# Editing a minibinder against a DUF4440 domain-containing protein

The target, a DUF4440 domain-containing protein from Burkholderiales: MNDERHDREVIRQLEDERYTAMLRKDIATLTRLLNERLIYMHSSGVTDTKESYVDGLRSGLWNYRRIERSDVRIEVQGDIALVFAKLAIELMSNDKLKSFEARVLAVWYRKRDGWQLTAVHSGALPPSP

The starting binder, 63 residues long: MLTPRQERIFEAFQRYVAKLIQQYEDGEITHDEMWRKQFEFIEKYDNEDDEDLVNQMLAYVLA

Predicted complex (target, then binder):
Amino acid sequence: MNDERHDREVIRQLEDERYTAMLRKDIATLTRLLNERLIYMHSSGVTDTKESYVDGLRSGLWNYRRIERSDVRIEVQGDIALVFAKLAIELMSNDKLKSFEARVLAVWYRKRDGWQLTAVHSGALPPSP
Amino acid sequence: MLTPRQERIFEAFQRYVAKLIQQYEDGEITHDEMWRKQFEFIEKYDNEDDEDLVNQMLAYVLA
């Protein structure tokens, strides 16, 4: 039986792996980490499933160049982990570098084969002064 | 900080995204079409004078 401190470290490592996979468009890693019933809810209310999110990365709809996390907090309660963070994102769009910040909540559920990302909700932040 | 013109454009964008979401939920467009149309709107304003506006539109849809 893992304690909460161990589980927080596992989740921290999975979050590192997930963001690295997003930057590298590592579809195999994302397919393993994302739950089949993933709901990825954007600031606008637009949602993605596991399939549509992966397709967006594969097709280049979102072309992340840099994702920096700060203010990371991981709360583990049994088989559920909540990850709160602030993101600074750089991406290519229309062949130009763009950037923005957001706050994000990621929800991981413990499944038979390990933890899987099951929900994400993000809120866009206004530009920094 | 957005100018009043840019604020009006951003508000129009938000209404357009809400319309796209409804069209998707009603089966009128596909999920891919919904995303593509959002980016097409943003690209119309992607010039040197509207950099902050474009970043805020991207944050709104991608965050």

The site consists mostly of target strands and loops. Binder helices 1 and 2 lie against target V46, D48, L61 and W62. Binder D46, in the following loop, meets target N94, K96 and K98. Helix 3 runs over target F100, and the binder's last residues hydrogen-bond through their backbone to target H42, S43 and S44.

Every structure and change in binding here is computed, not measured. Each variant is built on, and compared with, the best design so far, called the working design.

## 1. I21H, N55Y, A63Q

The I21H, N55Y, A63Q form of the binder is predicted to grip the target far less tightly. At the binder's tip, Q63 reaches target Y40, I89 and F100 but gives up alanine's backbone hydrogen bonds to H42 and S43. Binder H21 loses target G45, while binder Y55 spreads over more surface. The lost backbone bonds may outweigh the added packing, though no edit is tested alone.

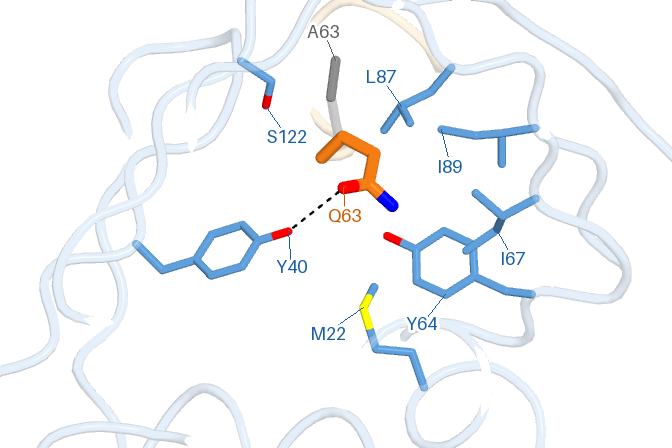
A63Q near target Y40, Y64 and I89, with the old side chain gray, the new one orange and target residues blue. Throughout, dashed lines are the polar contacts of just the one model drawn; the text goes by what most predictions agree on, which may be fewer bonds.

## 2. W35R

Against the working design, W35R likely wins on predicted binding. In helix 2, the tryptophan rests against target H42, V46, D48 and W62 and hydrogen-bonds to D48. Arginine forms a salt bridge with D48, hydrogen-bonds to H42 and lies along V46 and L61. A long, positive side chain seems to suit this acid beside a nonpolar patch. W35R is carried forward.

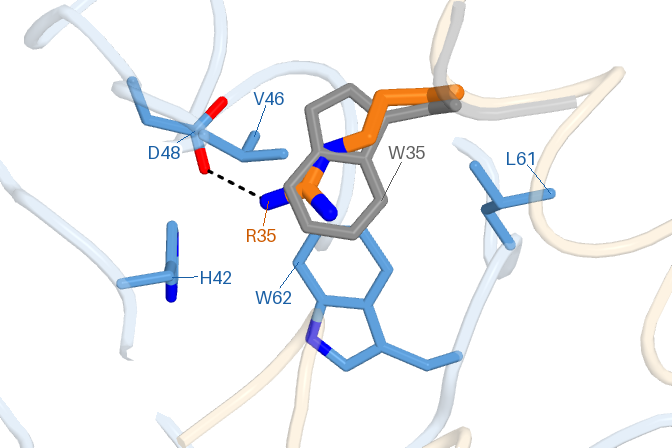
W35R among target H42, V46, D48, L61 and W62.

## 3. L62M

Checked in silico, L62M looks like a wash. Near the end of helix 3, methionine keeps leucine's backbone bond to target H42 and its contacts with W62 and F100, and adds L91. Either nonpolar side chain apparently fits this aromatic patch. The working design keeps L62.

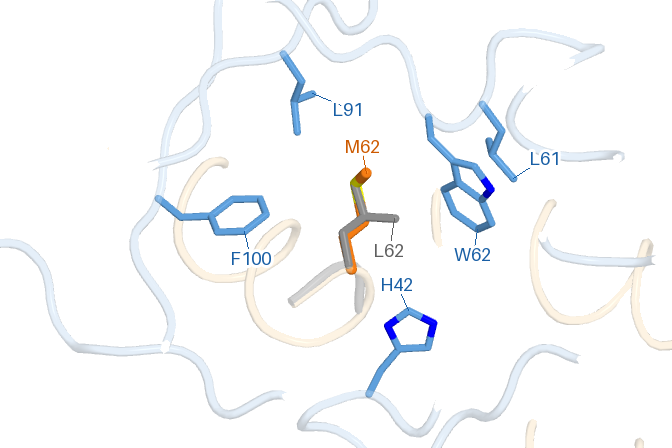
L62M beside target H42, W62, L91 and F100.

## 4. F39W, L58R, A59K

Taken together, F39W, L58R and A59K appear to strongly disfavor modelled binding. Beforehand, binder F39 touches target L61 and W62, and binder L58 and A59 both touch target F100. The variant cannot be placed reliably, so its contacts are unknown. Two new positive charges near F100 and target K98 are a plausible problem.

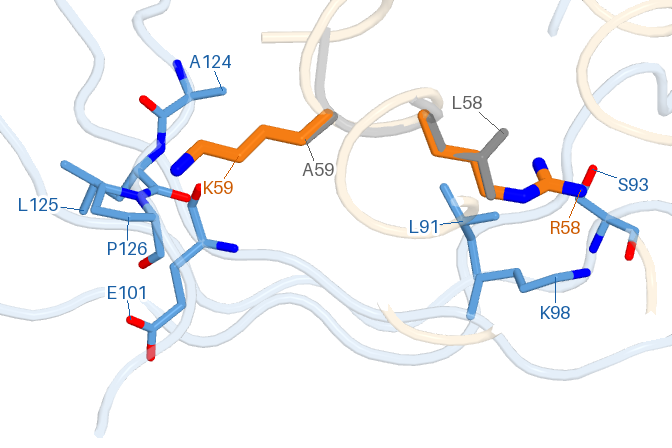
L58R and A59K, with the variant laid onto the earlier design's pose, near target L91, K98, E101 and A124.

## 5. N55Q, A59T, A63F

For the N55Q, A59T, A63F variant, predicted affinity declines sharply. All three edits enlarge side chains along helix 3 and the tip, which face target S99, F100 and A124. Crowding is possible, but no dependable binding arrangement emerges to show it.

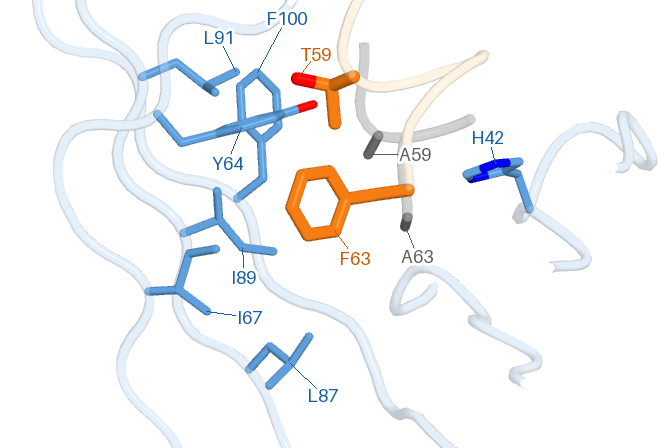
A63F and A59T with target H42, Y64, I89 and F100.

## 6. F39Y, E43R, A59L

The F39Y, E43R, A59L form is expected to hold the target much less tightly. In helix 2, Y39 keeps target L61 but loses W62, and R43 lets go of target N94. Binder L59 adds target A124 to its F100 contact, yet its neighbors N55, Q56 and Y60 each lose some packing. The larger residue may be nudging helix 3 out of place.

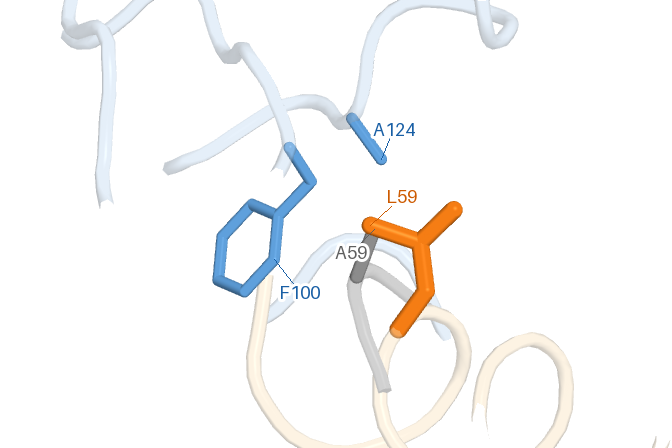
A59L next to target F100 and A124.

## 7. R35I, F39Y, A59N

Against the working design, the R35I, F39Y, A59N variant likely loses on computed binding. Isoleucine cannot make arginine's salt bridge to target D48 or its hydrogen bond to H42, and retains only L61. Binder Y39 and N59 gain hydrogen bonds to the target backbone, at L61 for the former and E101 and L125 for the latter. These apparently do not compensate.

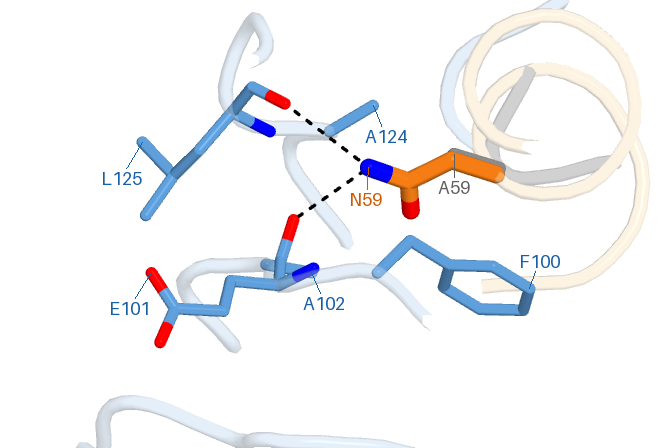
A59N with target F100, E101, A124 and L125.

## 8. L58G

Checked in silico, L58G looks like a downgrade. Leucine in helix 3 sits against target S93, K98 and F100, whereas glycine only grazes the last two. Binder D46 also loses its hydrogen bond to target N94 and its salt bridge to K98. This single edit suggests that leucine's bulk matters, and glycine may also loosen the helix here.

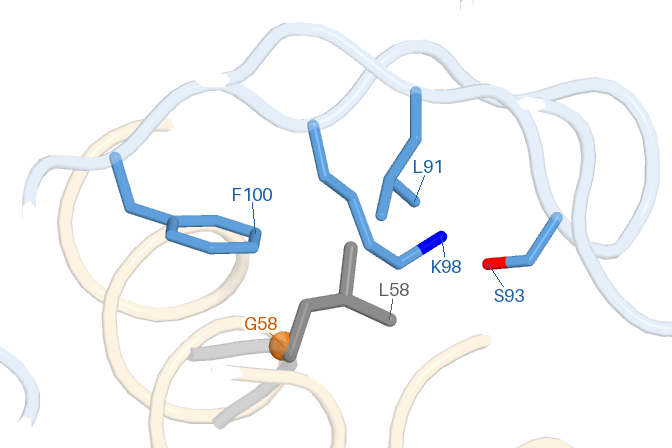
L58G opposite target L91, S93, K98 and F100.

## 9. I21V, D46E, L62Q

As a set, I21V, D46E and L62Q appear to weigh heavily against predicted binding. Binder E46 keeps the salt bridge to target K98 but loses K96 and the hydrogen bond to N94, so preserving charge need not preserve contacts. The polar Q62 loses target F100 and the backbone bond to H42, and the shorter V21 loses target G45. Any of these could contribute.

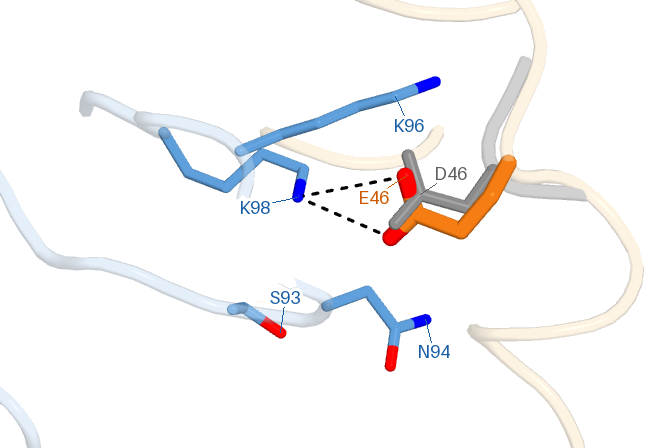
D46E near target S93, N94, K96 and K98.

## 10. V54E, N55Y, A63Y

For the V54E, N55Y, A63Y variant, computed affinity falls steeply. Binder E54 forms a salt bridge with target K98, but binder D46 loses its own, so the acids may be competing. Binder Y55 adds target F100 and P127. At the tip, Y63 gains target Y64, I89 and L91 while losing the backbone bond to H42. As in variant 1, broader contact does not guarantee a better prediction.

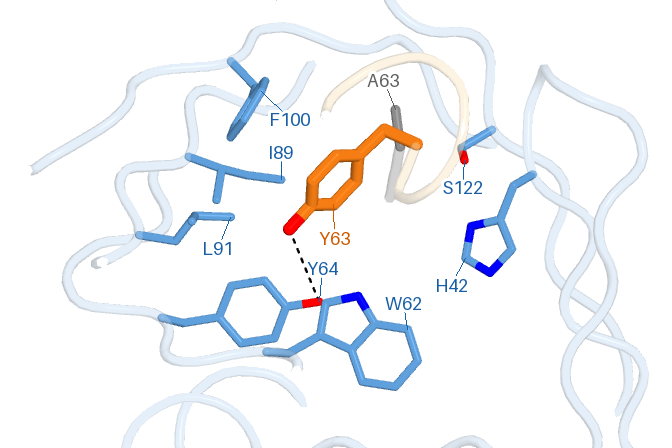
A63Y among target H42, Y64, I89, L91 and F100.

## 11. H31K, E33Q, V61I

The H31K, E33Q, V61I form is predicted to grip the target more tightly. In helix 2, K31 keeps histidine's hydrogen bond to the backbone of target T47 and trades contact with S52 for a salt bridge to D48. Binder position 33 makes no stable contact in either form, and 61 still only brushes target H42 and S44. A more positive helix near D48 may help, but the credit cannot be divided. All three edits are carried forward.

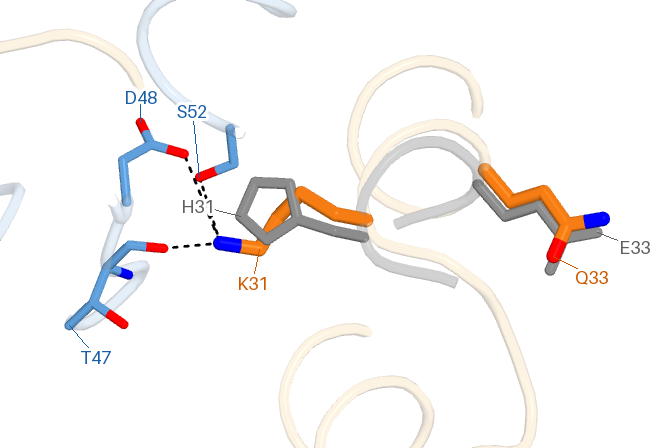
H31K and E33Q with target T47, D48 and S52.

## 12. D46Q, L58W, A59F

In silico, the D46Q, L58W, A59F variant looks like a major downgrade. It removes the loop charge that pairs with target K98 and puts large rings at two positions facing F100. Lost attraction and crowding are reasonable guesses, but the modelled placement is too uncertain to read contacts from.

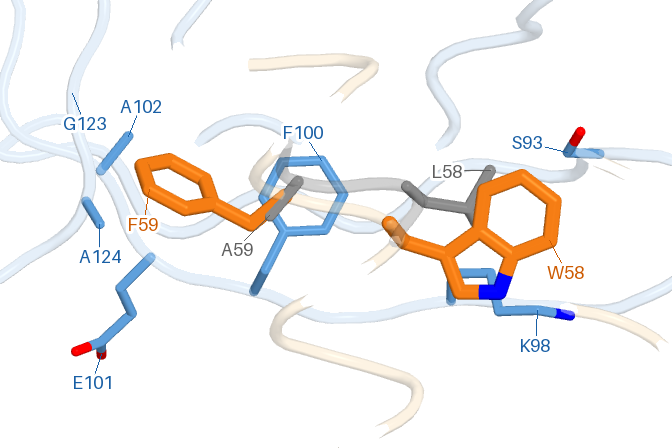
A59F and L58W with target S93, K98, F100 and A124.

## 13. L62K

Taken on its own, L62K appears to strongly disfavor predicted binding. Lysine keeps target H42 and W62 and adds L91 and a hydrogen bond to the L61 backbone, but loses F100. Since methionine is tolerated here, the likely cost is placing a charge among nonpolar side chains, where water cannot readily surround it.

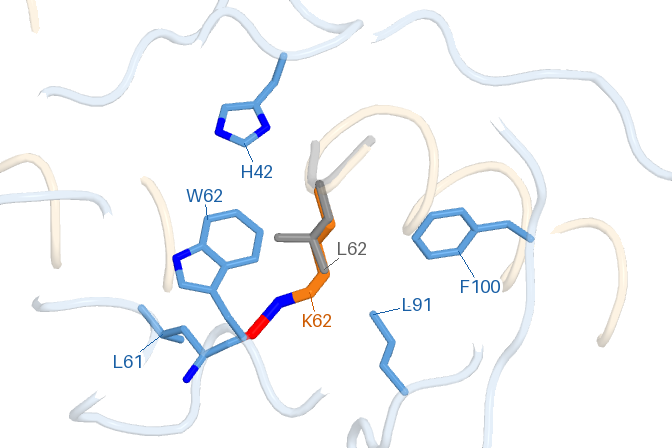
L62K among target H42, L61, W62, L91 and F100.

## 14. K31H, Y60S, L62K

Against the working design, the K31H, Y60S, L62K variant likely loses on modelled binding. Binder H31 lacks the salt bridge to target D48, and K62 again misses target F100. Binder S60 keeps its backbone pairing with target S44 but no longer rests on S43. The contacts do not clearly explain why the drop is smaller than with L62K alone.

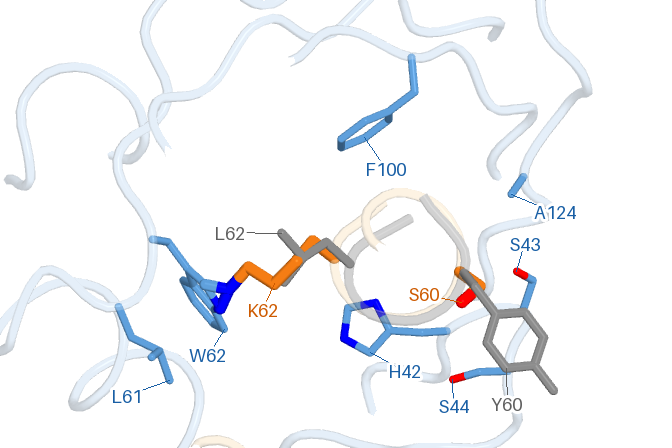
L62K and Y60S near target S43, S44, W62 and F100.

## 15. Y24E, D52E, A59G

For the Y24E, D52E, A59G variant, predicted affinity improves. In helix 3, the longer E52 reaches target P127, and G59 only skims target S43, F100 and A124, where alanine leans on F100. Position 24 in helix 1 has no stable target contact either way. The gain comes even though binder K31 loses its salt bridge. Glycine may let helix 3 settle more comfortably, though its effect is not isolated. All three edits are carried forward.

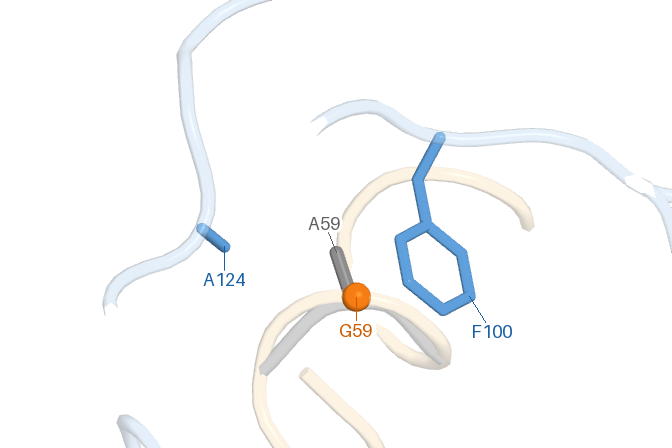
A59G beside target F100 and A124.

## 16. D46Q, Y60S, L62M

The D46Q, Y60S, L62M form is expected to grip the target less tightly. Neutral Q46 keeps only faint contact with target N94, K96 and K98, where aspartate makes hydrogen bonds and salt bridges. Binder S60 loses packing against target S44, and M62 loses target H42 and F100. Because L62M alone is neutral in an earlier design, the other two edits are the likelier causes. The working design stands.

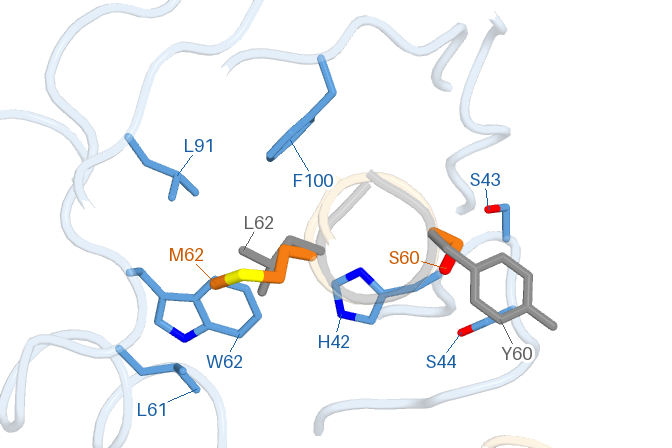
L62M and Y60S with target H42, S44, W62 and F100.

## What this target wants

The best design overall is variant 15, which carries Y24E, H31K, E33Q, W35R, D52E, A59G and V61I. It is predicted to bind far better than the starting binder, with a confidently modelled interface.

Its sequence: MLTPRQERIFEAFQRYVAKLIQQEEDGEITKDQMRRKQFEFIEKYDNEDDEELVNQMLGYILA

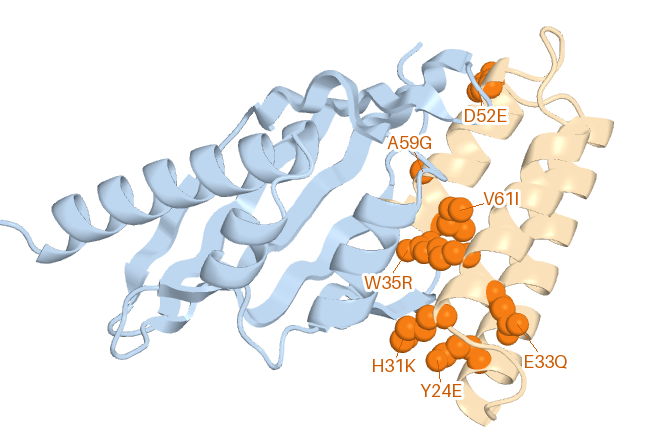
The final complex, with the target pale blue, the binder pale orange and side chains that differ from the start as orange spheres.

On binder helix 2, the predictions favor positive charge facing target D48. Arginine at 35 is the clearest case, while lysine at 31 has support only in combination. Nonpolar binder I21 and M34 cover target V46, and F39 covers target L61 and W62. In the binder's loop, aspartate at 46 appears to have the right charge and length for target N94, K96 and K98.

Along helix 3, the predictions favor leucine at 58 and leucine or methionine at 62, against the patch around target F100. They also favor small residues at 59 and 63, with the backbone of binder residues 60, 62 and 63 bonded to target H42, S43 and S44.

Single edits argue against glycine at binder position 58 and lysine at 62. Every variant that enlarges 59 or 63, or replaces F39, D46 or N55, is also predicted to bind worse, though always alongside other edits. The computed results favor preserving the loop's polar contacts and the tip's backbone bonds over adding bulk to reach more surface.